# Nanobody variants against bacterial large ribosomal subunit protein uL24

Target sequence: MIRKNDVVKVITGEERGKTGKVLSVDTAAGRVLVEGVNFIWKHLRRSQQHPHGARIQKEASLHLSNVRIVCQSCNKPTRAISKKLEDGDRARICKKCRQAVAPEV

Starting nanobody, numbered sequentially like the target: QLQLVESGGGLVQPGGSLRLSCEASGFTFSSVSFGWYRQAPGKQRELVAFITPNGFTYYADSVKGRFTISRDNAKNTVYLQMNSLRPEDTAIYYCAAYQSTKDKLRRYWGKGTPVTVSS

Co-folded model of the target and the binder:
């Protein structure tokens, strides 16, 4: 399962091959925001802060199926497998190199 | 026998610095990930910093920019440099090692080293 602060690689679509840090995950929608990936323009309405409106770039979400976690031990796109530890916590491991993926804080 | 021994804790004033060490024995050190955790009284143990065999580091938001995890494969030692310490950093600090064997992942804990940040 992909979590905030994971590094992911886009594996399909126009953004294929790009990598970035996960900013947020919407599990209900199956979507993810990835830093520096999938920019769209957003129009800000006229307001006191923007009397003439404004146009900014912002990351748009991607489907979770379009990204793969990048293991920071072997530097390969991989699947993270959840395992229950003896101390009662769960940890994720890289399916390829079997090293621990950084725990969520 | 697999062992983790932390050292370097103590009493320090706010704004001060400490360097924690974790000496690991019985591991294939260069192929193991390590974490520093902390547990304040009445709170859950939490990850502070994490380091992979190839040197990738990860930090909790509460310590980012102030703490630095590092490893020295020649000395089988992991370090936590703690700068700009705050009273809320007061806790027992634990070294953890993540060892993968075949179909298992195990996490080993040190005994902890106490850190107190107080004026």
């Amino acid at each position: 399962m992909i979590r905030k602060n994971d590094v992911v690689k886009v594996i399909t679509g126009e953004e294929r091959g790009k990598t970035g840090k996960v900013l947020s995950v919407d599990t209900a929608a199956g979507r993810v925001l990835v830093e520096g990936v999938n920019f769209i323009w957003k129009h800000l309405r006229r307001s006191q802060q923007h009397p003439h409106g404004a146009r900014i770039q912002k990351e748009a979400s991607l489907h979770l199926s379009n990204v793969r976690i990048v293991c920071q031990s072997c530097n390969k796109p991989t699947r993270a497998i959840s395992k229950k530890l003896e101390d009662g916590d769960r940890a994720r491991i890289c399916k390829k190199c079997r090293q621990a993926v950084a725990p969520e804080v | 026998q697999l062992q983790l021994v932390e050292s370097g804790g103590g009493l320090v004033q706010p704004g001060g610095s400490l360097r924690l060490s974790c000496e690991a024995s019985g591991f294939t050190f260069s192929s193991v990930s390590f974490g520093w955790y902390r547990q304040a009284p009445g709170k859950q143990r939490e990850l502070v910093a994490f380091i992979t065999p190839n040197g990738f580091t990860y930090y909790a938001d509460s310590v980012k920019g102030r703490f630095t995890i590092s490893r020295d494969n020649a000395k089988n030692t992991v370090y936590l440099q703690m700068n700009s310490l705050r009273p809320e950093d007061t806790a027992i600090y634990y070294c953890a090692a993540y060892q993968s064997t075949k179909d298992k992942l195990r996490r080993y804990w040190g005994k902890g080293t106490p850190v107190t940040v107080s004026s």

All structures and outcomes here are computational predictions, and none has been measured in the laboratory.

## CDR2 and CDR3 contacts

Step 1 introduces Phe50Trp, Asn54Gln and Arg107Thr into the starting binder. Phe50 rests on target residues 101–103, Asn54 hydrogen-bonds to the target backbone at Gln72 and Ser73, and Arg107 forms salt bridges with target Asp87 and Asp89. With these mutations in place, the binder is predicted to underperform the start by a wide margin. No reliable pose emerges, but threonine cannot keep the salt bridges, and glutamine may overreach the backbone groups that asparagine meets.

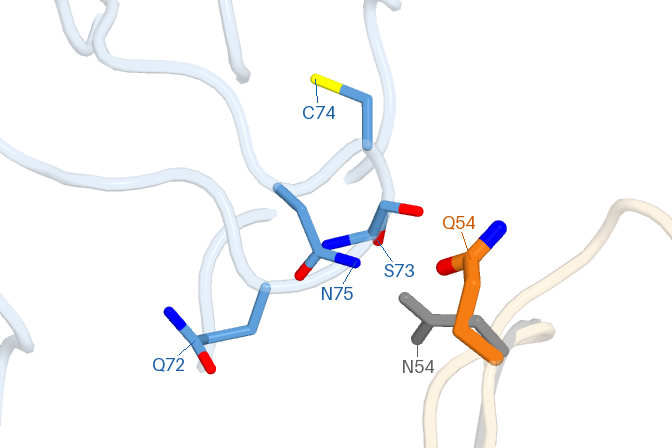
Asn54Gln laid onto the starting pose, with the old side chain gray, the new one orange, and target Gln72, Ser73, Cys74 and Asn75 blue. Here and below, any dashes link polar atoms that lie close in one sampled model; only those that persist from model to model count as bonds in the text.

Step 2 combines Thr52His, Lys102Tyr and Leu105Tyr. Thr52 hydrogen-bonds to target Gln72, the Lys102 backbone bonds to target Arg98, and Leu105 sits against target Leu85, Ile93 and Ala100. Predicted binding comes out weaker than for the start, which remains the current lead. The binder's placement is uncertain, although the added rings may crowd the interface.

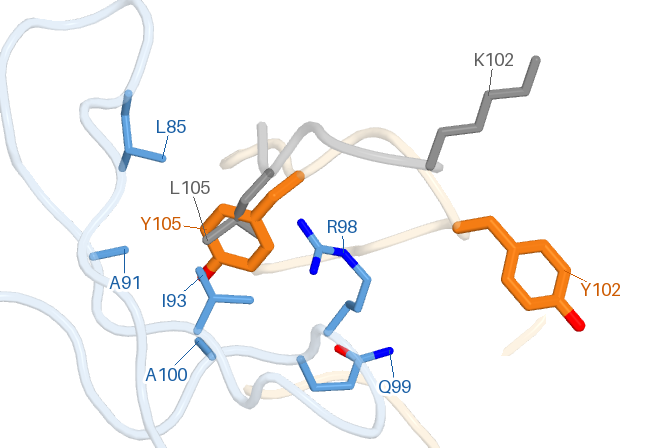
Leu105Tyr and Lys102Tyr, with target Leu85, Ile93, Arg98 and Ala100.

Step 3 makes Thr52Val, Tyr58Glu and Ser100Thr. Thr52 and Ser100 hydrogen-bond to the target backbone at Gln72 and Arg98, respectively, while Tyr58 bonds to target Asn5 and leans on Ala102. This variant is a stronger predicted binder and becomes the current lead. Thr100 keeps the hydrogen bond and also packs against target Arg98, whereas Val52 and Glu58 only graze the target. Elsewhere, binder Ser33 and Pro53 gain contact with target Gln99, and binder Trp109 loses its bond to target Asp87. Threonine's extra methyl group plausibly helps, but its contribution is not isolated.

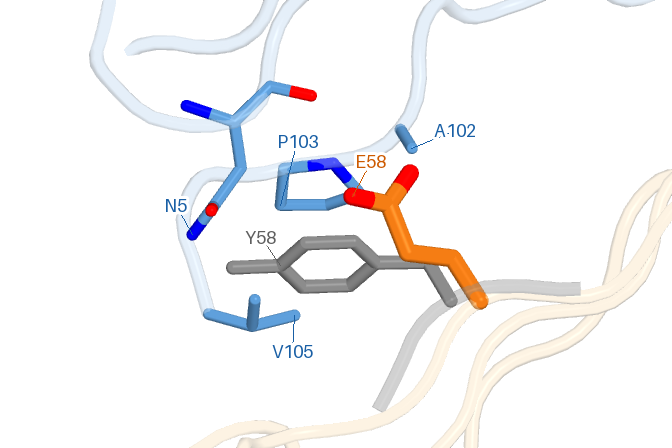
Tyr58Glu, with target Asn5, Ala102, Pro103 and Val105.

## Around target Arg98 and Gln99

Step 4 tests Phe56Asn, Thr100Gln and Leu105Trp. Phe56 lies on target Gln72, Thr100 on target Arg98, and Leu105 among target Lys83, Leu85, Ala91 and Ile93. So modified, the binder is expected to fall far short of the current lead. The complex cannot be modelled with confidence; glutamine and tryptophan may be too large for their sites.

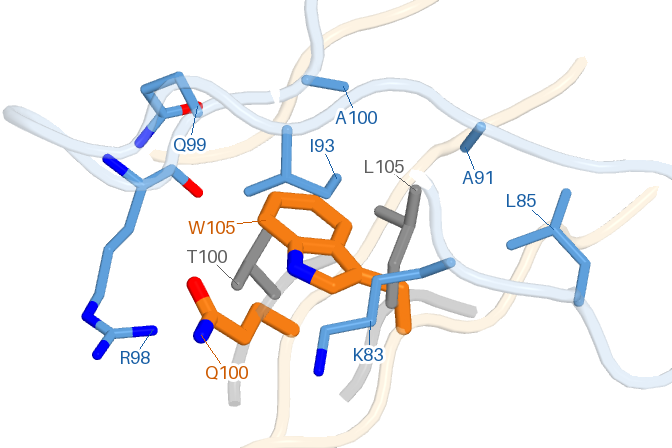
Leu105Trp and Thr100Gln, with target Lys83, Leu85, Ile93 and Arg98.

Step 5 brings Ser33Arg, Asn54Pro and Thr100Asp. The outgoing residues hydrogen-bond to the target: Ser33 to Gln99, Asn54 to Gln72 and Ser73, and Thr100 to Arg98. Computed binding comes out much weaker than for the current lead, without a dependable pose. Proline lacks asparagine's hydrogen-bond donors, and arginine may not fit where serine does.

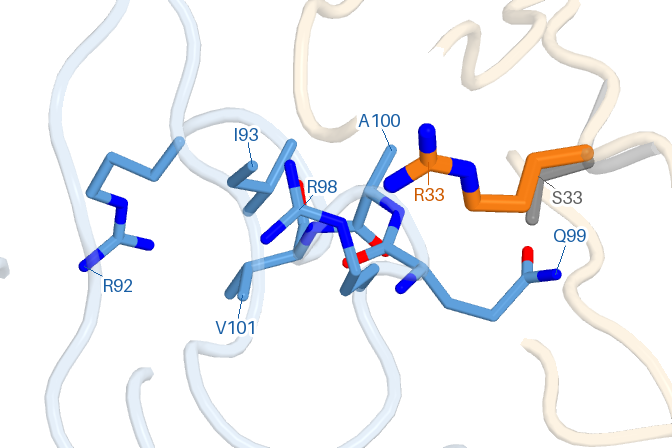
Ser33Arg laid onto the current lead's pose, with target Arg92, Arg98, Gln99 and Ala100.

## The target's acidic loop and adjoining strands

Step 6 comprises Ser31Thr, Asp103Ser and Arg107Lys. The Ser31 backbone bonds to target Gln99, Asp103 pairs with target Arg98, and Arg107 bridges target Asp87 and Asp89. The variant is a weaker predicted binder than the current lead. Thr31 keeps the backbone bond, and Lys107 keeps the salt bridges but no longer packs against target Asp89. Ser103 gives up its charge pair. Either loss could contribute.

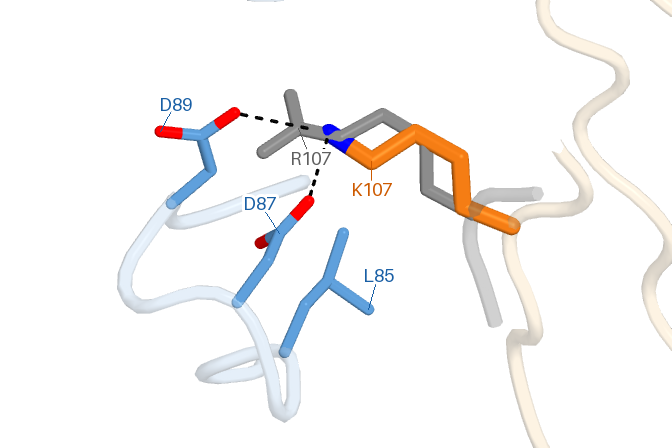
Arg107Lys, with target Leu85, Asp87 and Asp89.

Step 7 applies Phe56Tyr, Arg106Asn and Arg107Val. Phe56 touches target Gln72, while the arginines pair with the target's acidic loop, Arg106 with Glu86 and Arg107 with Asp87 and Asp89. With these changes, the binder is predicted to underperform the current lead badly. Its position is unresolved, but removing positive charge opposite this loop is a likely cause.

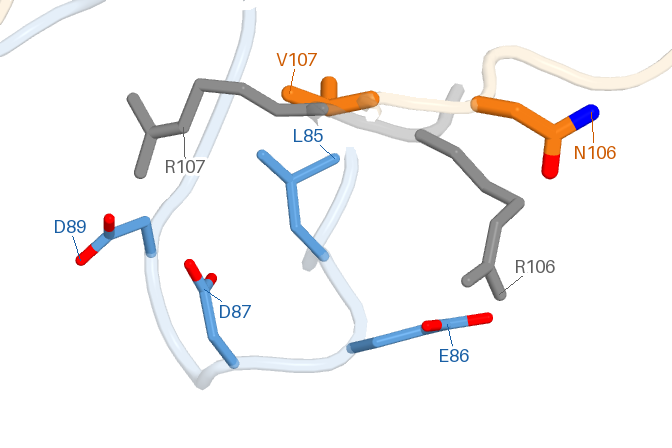
Arg107Val and Arg106Asn, with target Leu85, Glu86, Asp87 and Asp89.

Step 8 joins Ser33Asp, Phe56Tyr and Leu105Ile, at positions contacting target Gln99, Gln72 and the Leu85/Ile93 patch, respectively. Modelled binding comes out far weaker than for the current lead. No trustworthy structure is available to separate the effects of the new charge, the added hydroxyl and the altered branching.

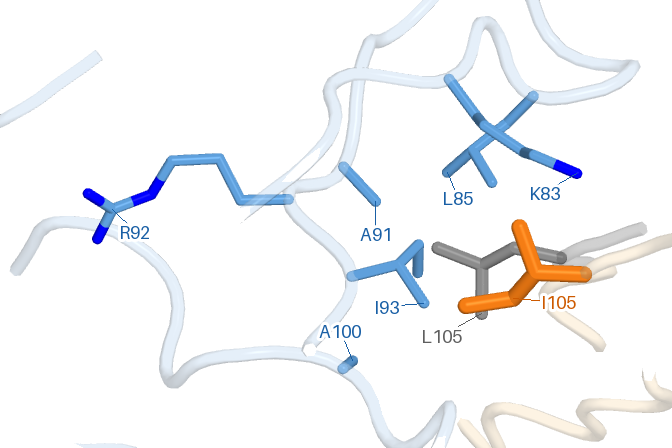
Leu105Ile, with target Lys83, Leu85, Ala91 and Ile93.

Step 9 introduces Phe56Thr, Lys102Asp and Asp103Trp. Phe56 rests on target Gln72, Lys102 brushes target Arg98, and Asp103 forms a salt bridge with that arginine and a backbone bond to target Lys83. The variant is predicted to be about as effective as the current lead, which is retained. Thr56 still meets target Gln72, and Asp102 has no persistent contact. Trp103 keeps the backbone bond and spreads over target Ile81, Ile93, Lys95 and Arg98, perhaps compensating for the salt bridge.

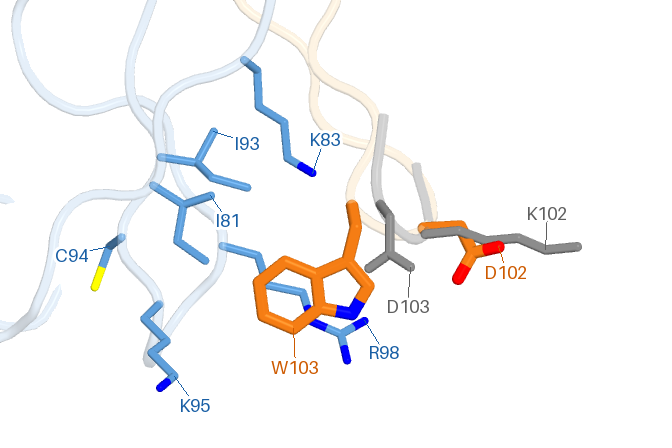
Asp103Trp and Lys102Asp, with target Ile81, Lys83, Ile93, Lys95 and Arg98.

## The target's C-terminal segment and hydrophobic patch

Step 10 makes Ser31Ala, Glu58Phe and Lys104Glu. Ser31 bonds through its backbone to target Gln99, Glu58 skims target Asn5, Ala102 and Val105, and Lys104 has no stable partner. With these in place, the binder is expected to roughly match the current lead, and they are not carried forward. Ala31 preserves the backbone bond, which needs no hydroxyl, and Glu104 stays unengaged. Phe58 adds packing against target Gln72 and Ala102 without an evident net benefit.

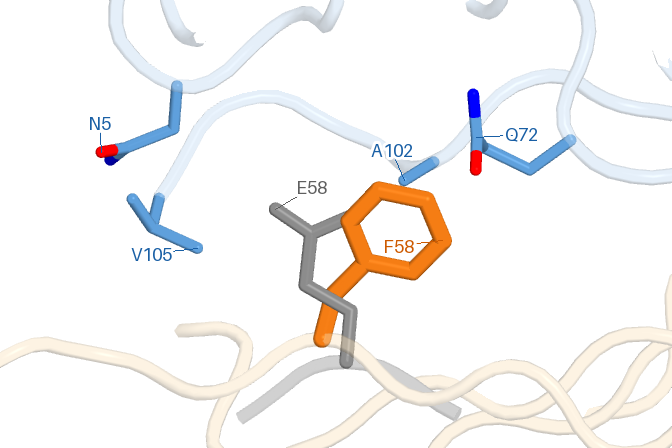
Glu58Phe, with target Asn5, Gln72, Ala102 and Val105.

Step 11 combines Tyr59Arg, Leu105Met and Arg107Ser. Tyr59 just reaches target Val105, Leu105 covers the target's hydrophobic patch, and Arg107 engages its acidic loop. Predicted binding comes out much weaker than for the current lead. The pose is unreliable, but losing the charge at binder position 107 again accompanies a large decline, as in steps 1 and 7.

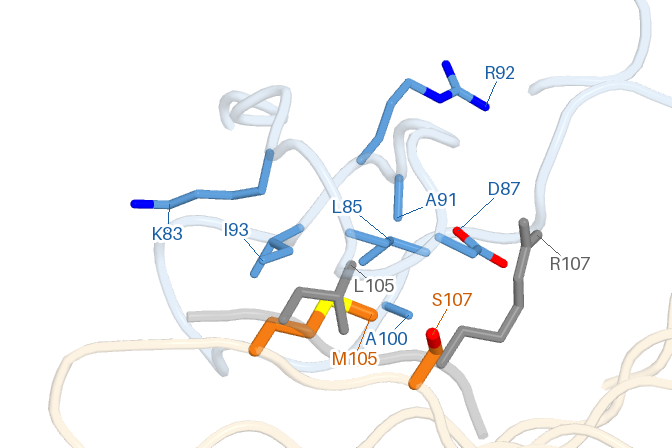
Leu105Met and Arg107Ser, with target Lys83, Leu85, Asp87 and Ile93.

Step 12 tests Phe50Asn, Tyr98Arg and Leu105Ile. Phe50 and Tyr98 together cover target residues 100–103, and Leu105 contacts target Lys83, Leu85, Ala91 and Ile93. The variant is modelled as a far weaker binder than the current lead. The pose shifts: Asn50 and Arg98 of the binder now meet target Glu104 and Val105, Ile105 misses target Ala91, and framework Leu47 leaves target Pro103 and Val105. The aromatic rings probably help hold the target's tail in position.

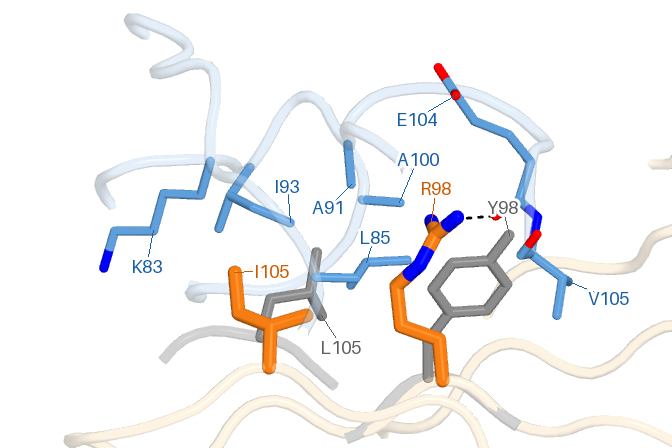
Leu105Ile and Tyr98Arg, with target Leu85, Ile93, Glu104 and Val105.

## CDR1 and CDR3 beside target residues 98–100

Step 13 brings Ser33Thr, Thr100Asn and Asp103Ile. Ser33 bonds to target Gln99, while Thr100 and Asp103 both engage target Arg98. With these mutations, the binder is computed to underperform the current lead greatly. No clear binding arrangement results, so disruption of this polar cluster is only a tentative explanation.

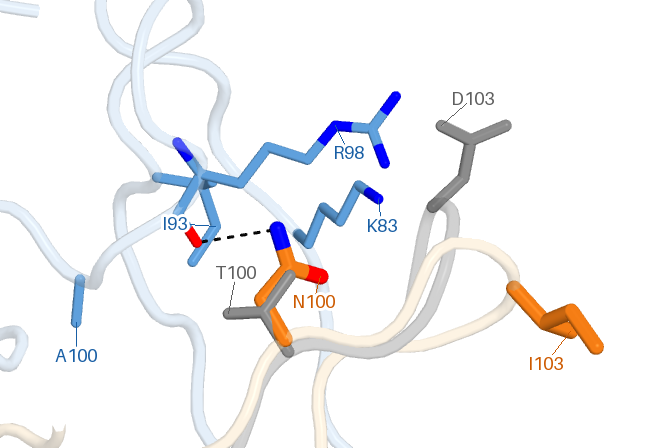
Thr100Asn and Asp103Ile, with target Lys83, Ile93, Arg98 and Ala100.

Step 14 applies Glu58Ser, Thr100Ile and Asp103Glu. Glu58 lightly touches target Asn5, Ala102 and Val105, Thr100 bonds to the backbone of target Arg98, and Asp103 pairs with that residue's charge. Expected binding comes out weaker than for the current lead. Ser58 makes little contact, Ile100 packs against target Ile93 and Arg98 without the hydrogen bond, and Glu103 loses the salt bridge despite keeping its charge. Packing alone may not replace the hydroxyl at binder position 100.

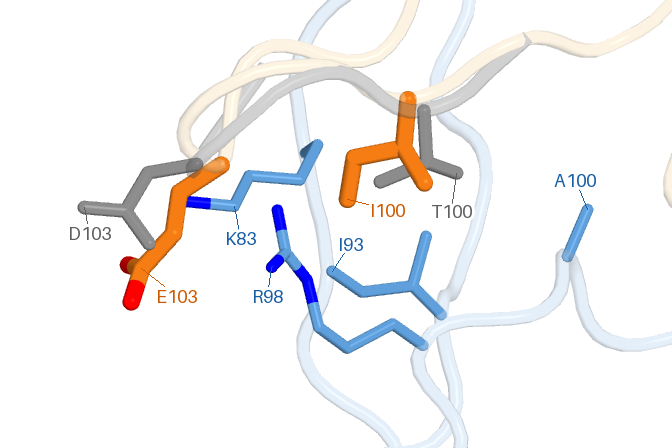
Thr100Ile and Asp103Glu, with target Lys83, Ile93, Arg98 and Ala100.

Step 15 groups Ser31Thr, Ser33Asp and Phe56Tyr. Both serines hydrogen-bond to target Gln99, and Phe56 lies against target Gln72. The variant is a much weaker predicted binder than the current lead and has no convincing pose. Ser33Asp and Phe56Tyr also occur together in step 8, which casts suspicion on the pair without distinguishing between them.

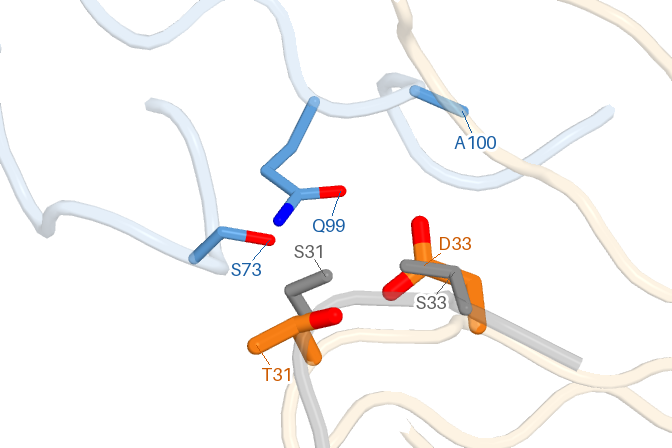
Ser33Asp and Ser31Thr, with target Ser73, Gln99 and Ala100.

## CDR2 against target Asn5, Ser73 and the tail

Step 16 introduces Phe50Trp, Val52Asn and Glu58Arg. Phe50 covers target residues 101–103, Val52 grazes target Ser73, and Glu58 sits loosely by target Asn5, Ala102 and Val105. With these in place, the binder is predicted to outperform the current lead and replaces it. Trp50 rests on target Ala100, Ala102 and Pro103, and Asn52 hydrogen-bonds to target Ser73. Arg58 bonds to the target backbone at Asn5, Ala102 and Pro103 and packs against target Val105. Together, these contacts appear to outweigh the nearness of Arg58 to positively charged target Arg92 and the loss of the binder's Ser33 hydrogen bond. The result also suggests that Trp50 is not the main problem in step 1.

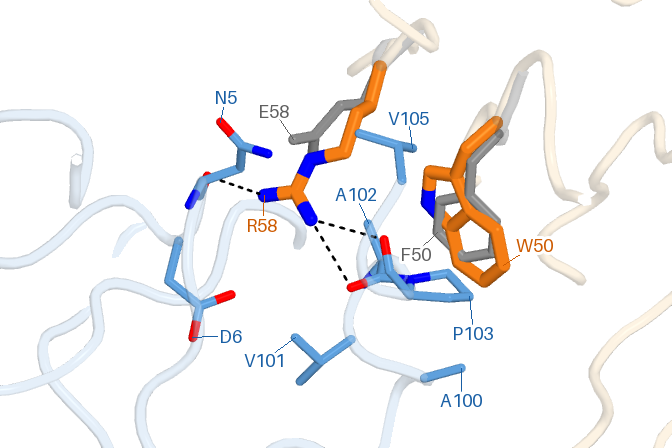
Glu58Arg and Phe50Trp, with target Asn5, Ala100, Ala102, Pro103 and Val105.

Step 17 makes Asn52Leu, Phe56Tyr and Thr100Val. Asn52 bonds to target Ser73, Phe56 contacts target Gln72, and Thr100 bonds to the backbone of target Arg98. Modelled binding comes out weaker than for the current lead. Leu52 and Tyr56 both pack against target Gln72, but neither Leu52 nor Val100 keeps its predecessor's hydrogen bond, and binder Arg58 and Asp103 also lose bonds. Valine is close to threonine in shape, so the missing hydroxyl is again a plausible contributor.

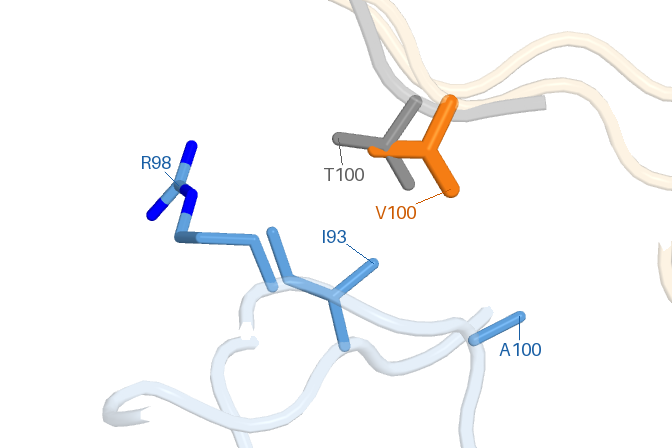
Thr100Val, with target Ile93, Arg98 and Ala100.

Step 18 combines Trp50Phe, Asn52Val and Arg58Phe. Trp50 lies on the target's tail, Asn52 bonds to target Ser73, and Arg58 bonds to the target backbone. The variant is a weaker predicted binder than the current lead. Phe50 and Phe58 maintain packing, Val52 makes only faint contact, and binder Asp61 gains a salt bridge to target Lys4. These interactions apparently do not make up for the lost CDR2 hydrogen bonds.

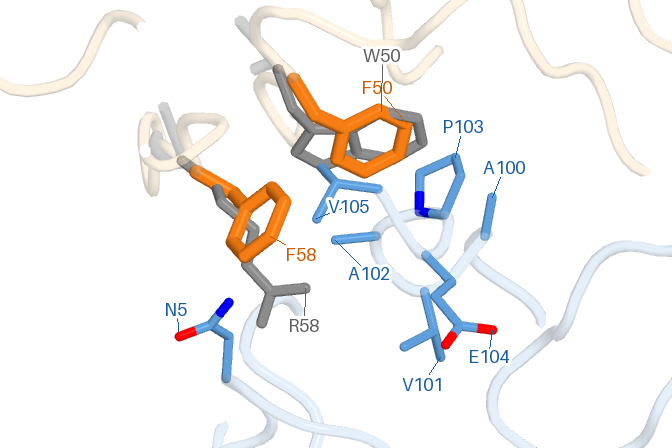
Arg58Phe and Trp50Phe, with target Asn5, Val101, Ala102, Pro103 and Val105.

## The interface as a whole

The best design is the step 16 variant, which differs from the start by Phe50Trp, Thr52Asn, Tyr58Arg and Ser100Thr. It is predicted to bind far better than the start, and its interface is modelled with moderate confidence.

Final sequence: QLQLVESGGGLVQPGGSLRLSCEASGFTFSSVSFGWYRQAPGKQRELVAWINPNGFTRYADSVKGRFTISRDNAKNTVYLQMNSLRPEDTAIYYCAAYQTTKDKLRRYWGKGTPVTVSS

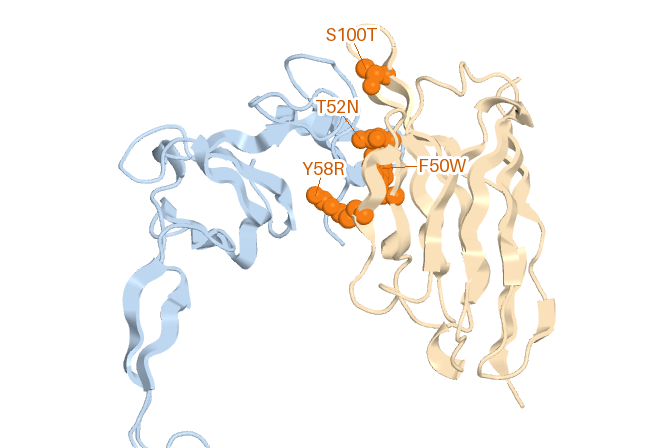
The final complex, with the target pale blue, the binder pale orange, and side chains that differ from the start as orange spheres.

Because the mutations come in groups, preferences at single positions are inferred. In the binder's CDR3, the predictions favor arginines at 106 and 107 opposite the acidic loop, leucine at 105 on the target's Leu85/Ile93 patch, and a small hydroxyl-bearing residue, preferably threonine, at 100. Binder position 103 appears to accept either aspartate for a salt bridge or tryptophan for packing. Along the target's tail, the predictions favor aromatic binder residues at 50 and 98, with arginine at 58 to reach the backbone. Asparagines at binder positions 52 and 54 suit the target's Gln72/Ser73 loop.

The predictions argue against removing the charge at binder position 107, enlarging or rebranching Leu105, dropping the hydroxyl at 100, or putting a larger residue at 33. Tyrosine at 56 also appears only in variants with weaker predicted binding, whereas positions 31, 102 and 104, which contribute little through their side chains, seem to leave more room for change.